The target is RimM from Chromohalobacter salexigens, a maturation factor that helps assemble the small ribosomal subunit. Its binding site combines hydrophobic side chains on β-strands with neighbouring loops that carry aromatic and acidic residues.

Target sequence: MSHETGGADTAQDDEHVVLGRLTSPYGVKGWLKVYSYTSPIEGIFEHAEWVLSKRGERRACKLSQGRPHGKGLVASLEGISSRELAEQWAGADILLPKQALPALAPGDYYWYQLEGLRVETLDGECLGQVNYLFETGANDVLVIRPSEASLDERERLLPFLPDDVIRQVDLDAGRMIVDWDPEF

The starting design is a 70-residue minibinder with a long N-terminal loop followed by two helices.

Starting sequence: RRAFRLPIGSPIEEFGPSDAQRAELESLISEIKEVRARAESPADARRLRRLYERLVALVAEILREYEASR

The two are predicted to dock like this:
């Protein structure tokens, strides 16, 4: 498997983050249901310029309207004004250029900033690299994949708890120091 | 490749936990929130660590089952 699965796709991954997904058409005028990964979910609408990505095809589009609907969200996008066009883009990822993300307070991180960091225990043992994160309703969880430098071949899950489990995040050094027993 | 990667912010519910796993998740999350709201003692801190450890173990099980079902 090549490092750059289809050259254009690599540039997309390096410069964009996924904020959500268009799930299904809503009505006949091109609106779509939206699954948002932001917290709160309506935060996805604070970004008016989206890039849709589906099966390697990308389309820059501008959010025309977005609003809550039931437990979820619906959105209208410029240039997607019929059910047929909405069906074409249902299932697409909603991407945002990283440059469009607001600056965070010191000590806060977007998940993409944590991905790839080398994870070490307080004793200097390497657990691997951050692969991805997800939320559980109580806290975010880090999924740590083993690497060539790691202690063993185990995948580990760690709760992302600053000043408890997470003792240092050094983005410049590409490193995260954790207080976690490698045997768990 | 994209099919195996979790999107940013995905809740664990997207990975199809069983009804029993959902009930255990809800119980753990509720207890974590309760203990965290009052936690100021070493005993509460130890309790929280055990709850978090149980939570991540359950999440790992859910993710493994999701991957195996594909």
């Amino acid at each position: 498997m090549s490092h750059e699965t289809g050259g254009a796709d690599t540039a997309q991954d390096d410069e964009h983050v996924v904020l959500g997904r268009l799930t299904s058409p809503y009505g006949v005028k091109g609106w779509l249901k939206v699954y948002s990964y932001t917290s709160p979910i309506e935060g996805i609408f604070e970004h008016a310029e989206w890039v849709l990505s589906k099966r390697g095809e990308r389309r820059a589009c501008k959010l025309s309207q977005g609003r809550p609907h039931g437990k979820g969200l619906v959105a209208s996008l410029e240039g997607i004004s019929s059910r047929e066009l909405a069906e074409q883009w249902a299932g697409a990822d909603i991407l945002l250029p990283k440059q469009a993300l607001p600056a965070l307070a010191p000590g806060d991180y977007y998940w993409y900033q944590l991905e790839g960091l080398r994870v070490e225990t307080l004793d200097g043992e390497c657990l691997g690299q951050v692969n991805y994160l997800f939320e559980t309703g109580a806290n975010d969880v880090l999924v740590i994949r083993p690497s060539e430098a790691s202690l063993d071949e185990r995948e580990r899950l760690l709760p992302f708890l600053p000043d408890d489990v997470i003792r240092q995040v050094d983005l410049d050094a590409g490193r995260m120091i954790v207080d976690w027993d490698p045997e768990f | 490749r994209r099919a195996f990667r979790l999107p940013i912010g995905s809740p664990i519910e997207e990975f199809g936990p069983s009804d029993a796993q959902r009930a255990e998740l809800e119980s753990l999350i509720s207890e974590i929130k309760e203990v965290r709201a009052r936690a100021e003692s070493p005993a509460d801190a130890r309790r929280l660590r055990r709850l978090y450890e149980r939570l991540v173990a359950l999440v790992a099980e859910i993710l493994r089952e999701y991957e195996a079902s594909r």

All structures and outcomes here are computed rather than measured, with each verdict resting on an assessment of a predicted interface. Each round alters the parent sequence, meaning the best design so far, and is compared with it.

## Round 1: Ala3Ser

Binder Ala3 lies in the N-terminal loop and has no consistent partner on the target. Serine is predicted to be harmless but no better, and is not kept. It hydrogen-bonds to target Trp111 and Asp140 and touches target Phe160. Binder Pro7, Ile8 and Ile12 lose contacts, however, which may cancel the gain.

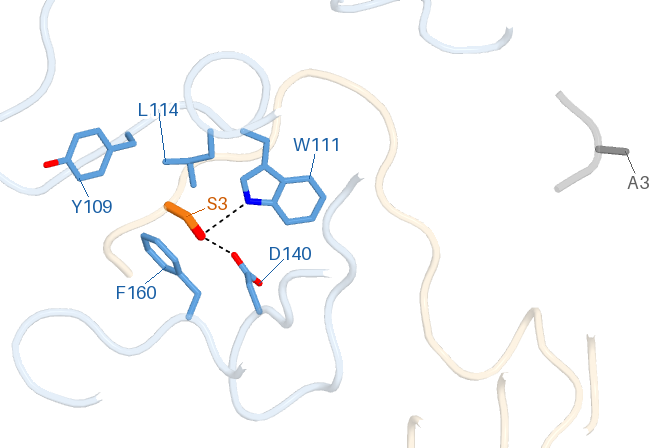
Ala3Ser, with the old side chain in gray overlaid on the new pose, the new one in orange, and target residues including Trp111, Asp140 and Phe160 in blue. The close-ups each come from a single predicted structure, whose polar contacts are dashed; a bond that most other predictions lack is treated as absent in the text.

## Round 2: Ile8Lys + Glu67Arg

In the binder's loop, Ile8 rests against target Val17 and Trp111, while Glu67 in its second helix makes no lasting contact. The modelled interaction gets stronger, and both substitutions enter the parent sequence.

Arg67 forms a salt bridge with target Glu155 and a hydrogen bond to target Tyr132, whereas Lys8 only grazes the surface. The binder also shifts, bringing its Phe4 against target Tyr110 and its Leu6 against target Leu19 and Thr38. A positive charge facing an acidic residue is a plausible benefit, but neither substitution can be credited alone.

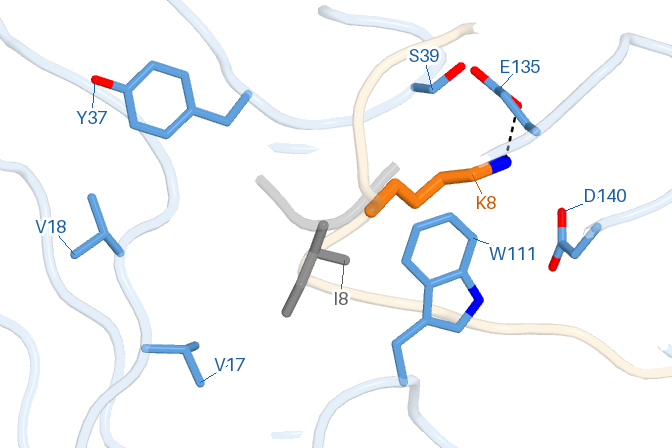
Ile8Lys, shown with target residues including Val17, Tyr37, Trp111 and Glu135.

## Round 3: Phe4Leu

Phe4, in the binder's loop, leans on target Tyr110. With leucine, predicted affinity holds level, so phenylalanine stays. Leucine reaches the same tyrosine, suggesting that this contact does not require a second aromatic ring.

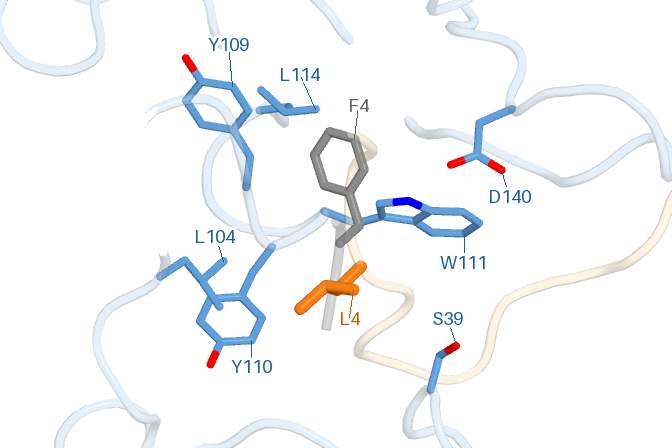
Phe4Leu amid target residues including Leu104, Tyr110 and Trp111.

## Round 4: Tyr52His

On the binder's second helix, Tyr52 lies against target Asn139 and Leu161. Predicted binding is weaker with histidine, and the substitution is dropped. His52 trades those contacts for a hydrogen bond to target Asp164. The pose moves, and binder Ile12 loses its backbone hydrogen bond to target Glu135. The smaller, more polar ring probably cannot reproduce tyrosine's fit.

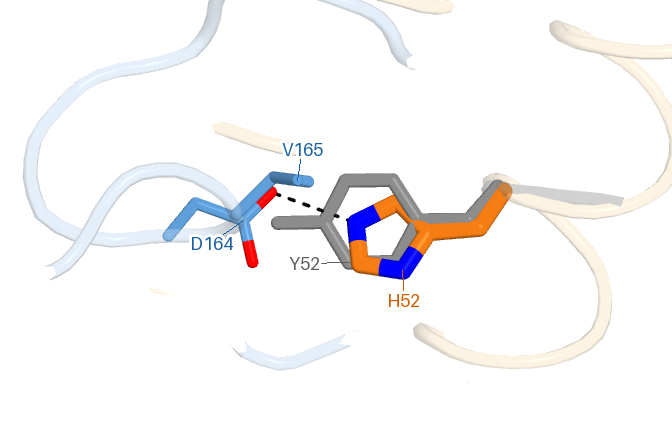
Tyr52His beside target Asp164 and Val165, with the old binder overlaid on the new pose.

## Round 5: Phe4Met

Binder Phe4, still against target Tyr110, now becomes a flexible methionine. The substitution is predicted to be harmless, and the parent sequence stands. Met4 keeps that contact and makes backbone hydrogen bonds with target Tyr109 and Trp111. Several sizeable hydrophobic side chains appear to serve equally here.

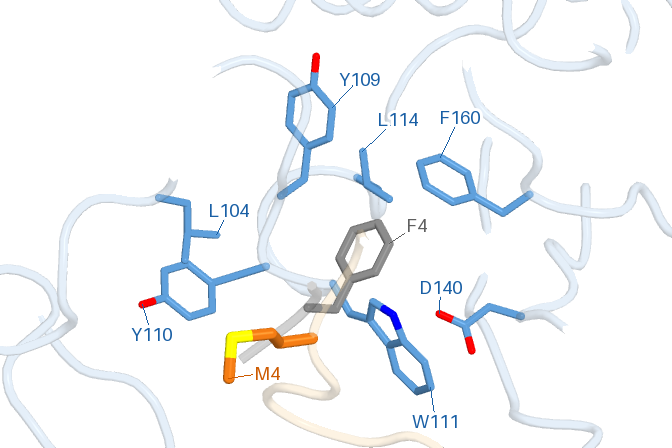
Phe4Met with target residues including Tyr109, Tyr110 and Trp111.

## Round 6: Ser10Thr

Ser10 in the binder's loop only brushes target Phe134 and Glu135. Threonine leaves the modelled interaction about as strong as before and is not adopted. Thr10 makes a backbone hydrogen bond with target Glu135, and binder Pro7 meets target Tyr37. The contacts do not explain why these additions bring no advantage.

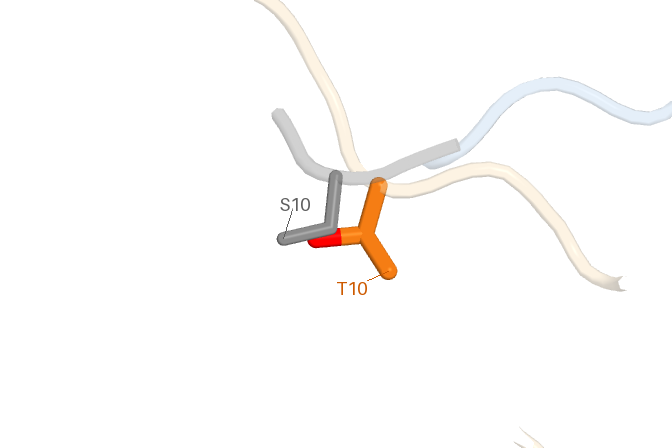
Ser10Thr, with no target residue near enough to be drawn.

## Round 7: Phe15Leu

Binder Phe15, late in the loop, has no stable contact with the target. Predicted affinity rises with leucine, which is carried forward. The binder settles into a different pose, with Leu15 against target Phe134. The smaller, branched side chain may fit beside this ring more easily, extending a hydrophobic patch that the second helix also uses.

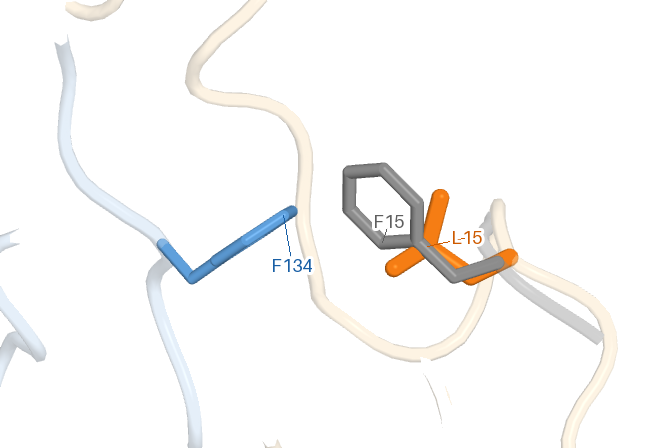
Phe15Leu next to target Phe134.

## Round 8: Leu63Glu

From the binder's second helix, Leu63 touches that same target Phe134. The modelled interaction gets much weaker with glutamate, so leucine remains.

Glu63 still reaches the ring and adds a hydrogen bond to target Tyr132, but it sits near the negative charge of target Glu155. Repulsion, together with the cost of stripping water from a carboxylate beside a hydrophobic surface, probably outweighs both that bond and the contacts gained in the binder's loop.

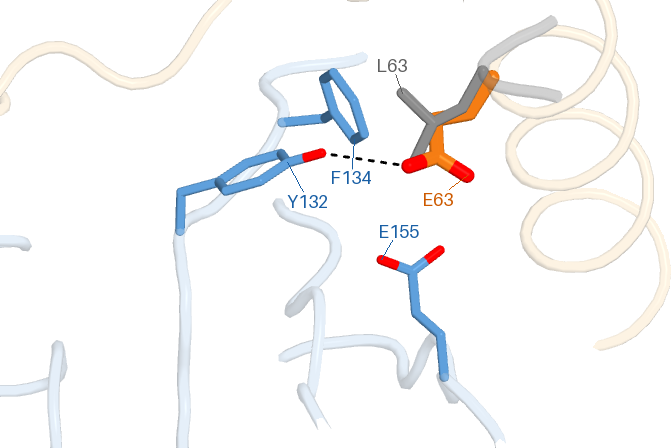
Leu63Glu with target Tyr132, Phe134 and Glu155.

## Round 9: Ala3Ser

This substitution returns in a different setting, since binder Ala3 now touches target Trp111. Predicted binding is essentially unchanged, and alanine stays. Ser3 only skims target Tyr109, and binder Arg5 loses contact with target Trp111. Serine's earlier hydrogen bonds do not recur, so they seem to depend on how the loop lies.

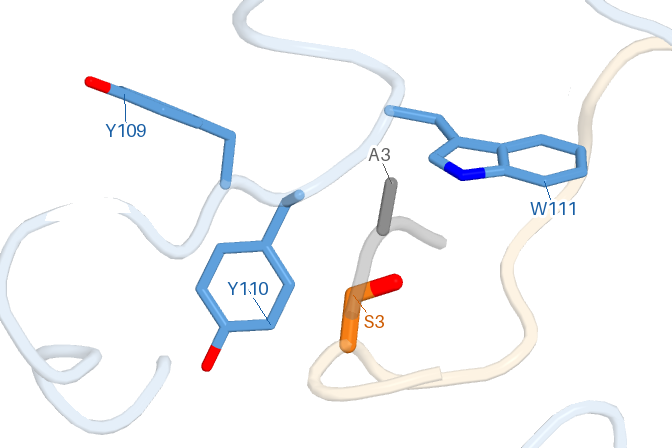
Ala3Ser near target Tyr109, Tyr110 and Trp111.

## Round 10: Pro7Gly

Pro7 in the binder's loop sits against target Tyr37. Glycine is predicted to be helpful and joins the parent sequence.

Gly7 itself makes only glancing contacts, but binder Arg2 and Leu6 gain backbone hydrogen bonds with target Tyr109 and Tyr112, respectively. Binder Arg5 also hydrogen-bonds to target Tyr35. Proline restricts backbone angles and glycine allows many, so the added freedom probably lets neighbouring residues align with the target's backbone.

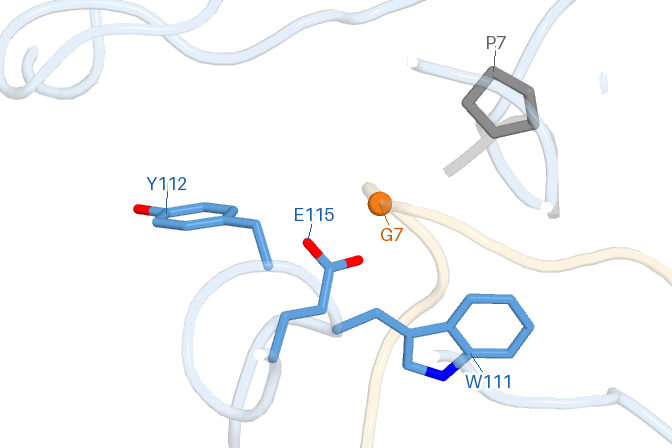
Pro7Gly near target Trp111, Tyr112 and Glu115, with the old binder overlaid on the new pose.

## Round 11: Ala3Leu

In this parent sequence, binder Ala3 contacts target Phe160. The leucine variant is about equal by the score and is set aside. Leu3 keeps that contact and also reaches target Tyr109, Trp111, Leu114 and Asp140. Why the broader packing earns nothing is unclear from the contacts.

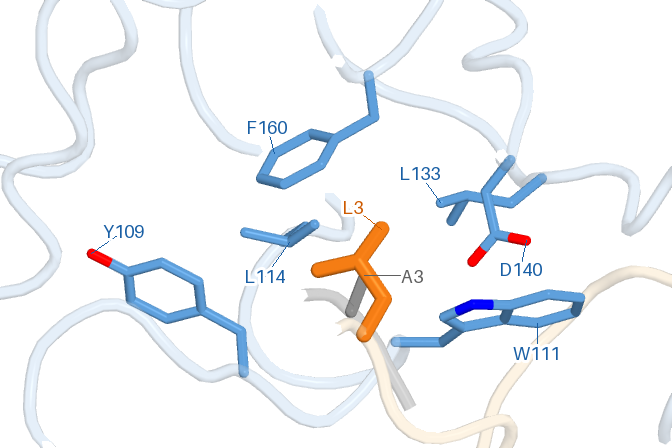
Ala3Leu among target residues including Tyr109, Trp111, Leu114 and Phe160.

## Round 12: Arg1His

At the binder's N-terminus, Arg1 forms salt bridges with target Glu135 and Asp140. Predicted affinity hardly moves with histidine, and arginine is retained. His1 lies against target Gly107 and Pro162 instead. Salt bridges at a mobile chain end may be worth little, or the new packing may compensate.

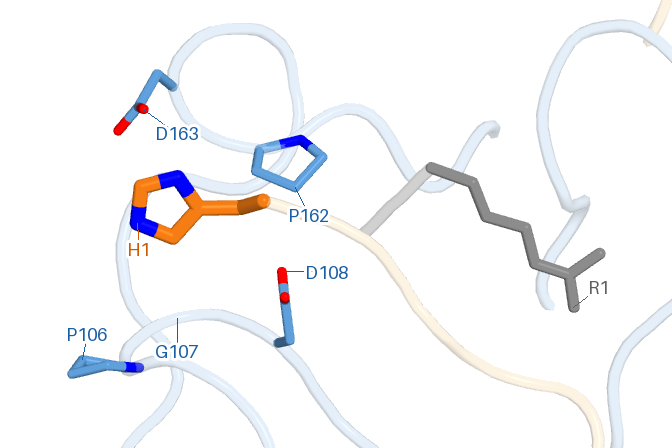
Arg1His near target residues including Gly107 and Pro162, with the old binder overlaid on the new pose.

## Round 13: Ile29Val

Ile29, on the binder's first helix, covers target loop residues Gly137 and Ala138. Valine is predicted to be harmless, though it is not carried forward. It keeps both contacts, while binder Leu55 and Val56 pick up target Thr136 and Phe184, respectively. Isoleucine's extra carbon seems dispensable.

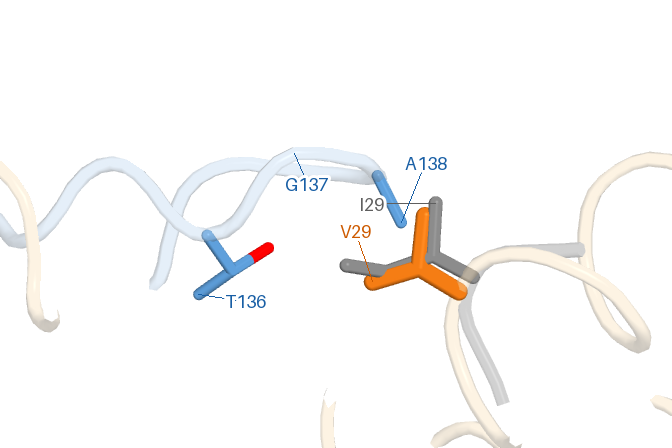
Ile29Val beside target Thr136, Gly137 and Ala138.

## Round 14: Glu14Asp

Glu14 in the binder's loop touches target Met1 and Tyr35, hydrogen-bonding to the latter. Predicted binding is similar with aspartate, so the parent sequence is unchanged. The shorter side chain scarcely reaches target Tyr35, and binder Arg5 also loses its bond to that residue, while binder Leu6 gains target Val17. These hydrogen bonds probably contribute little.

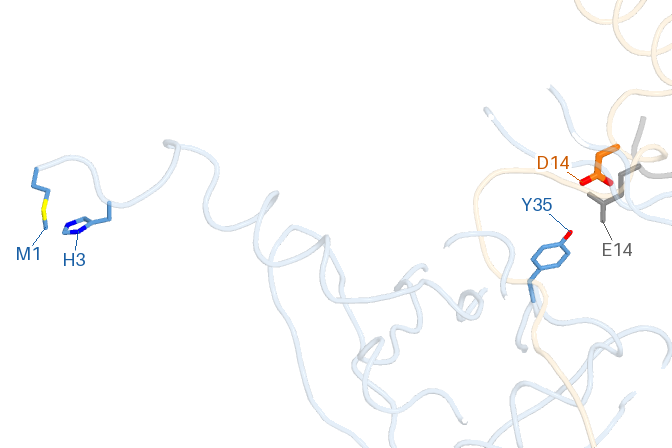
Glu14Asp with target Met1, His3 and Tyr35.

## Round 15: Ile12Gln + Tyr52Phe

In the binder's loop, Ile12 nestles against target Phe134 and Thr136 and shares a backbone hydrogen bond with target Glu135. On the second helix, binder Tyr52 contacts target Asn139 and Leu161. Predicted affinity falls, and neither substitution is kept.

The pose changes, with Gln12 moving to target Tyr35 and Phe52 to target Val165, Trp180 and Phe184. Binder Ser10 loses its backbone bonds to target Leu133 and Glu135. A polar glutamine may unseat the loop, or losing tyrosine's hydroxyl may let the helix slide, but the two effects cannot be separated.

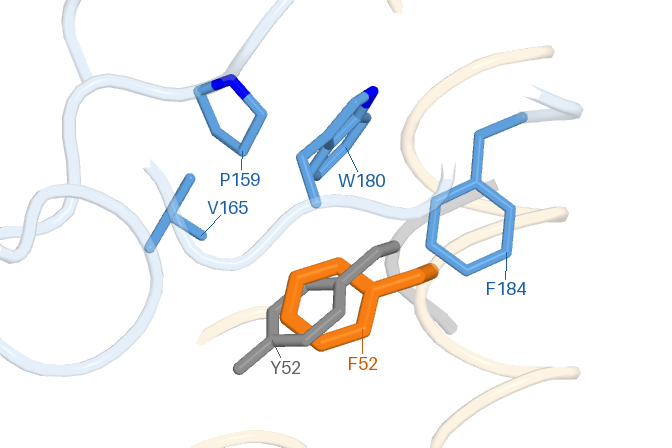
Tyr52Phe near target Pro159, Val165, Trp180 and Phe184, with the old binder overlaid on the new pose.

## What the predictions favor

The best design carries Pro7Gly + Ile8Lys + Phe15Leu + Glu67Arg. Its predicted binding is much stronger than the starting design's, and its interface is modelled with confidence.

Final sequence: RRAFRLGKGSPIEELGPSDAQRAELESLISEIKEVRARAESPADARRLRRLYERLVALVAEILREYRASR

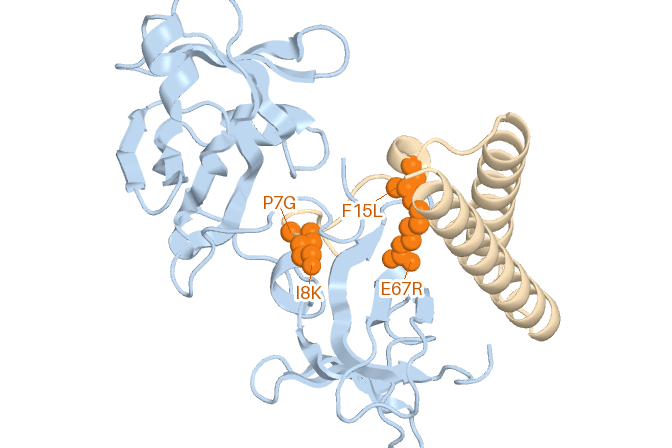
The final complex, with the target in pale blue, the binder in pale orange and side chains that differ from the start as orange spheres.

The predictions favor hydrophobic cover for target Phe134, supplied by binder Ile12, Leu15, Val59 and Leu63, with the clearest evidence for the two leucines. They also favor a loop able to pair with the target's backbone at Tyr109 to Tyr112 and at Leu133 and Glu135, with glycine preferred over proline at binder position 7.

On the helices, the best model keeps binder Tyr52 against target Asn139 and Leu161. Binder Arg67 faces target Glu155, although its predicted benefit is seen only together with Lys8, which ends up at target Glu115, Asn131 and Tyr132. Binder Arg49 pairs with target Asp164 and Asp179, but its importance is untested.

Binder positions 1, 3, 10 and 14 tolerate the substitutions tried, and positions 4 and 29 accept other hydrophobic residues. The predictions disfavor histidine at binder position 52, the Ile12Gln + Tyr52Phe combination and, above all, a negative charge at position 63, beside target Phe134 and Glu155.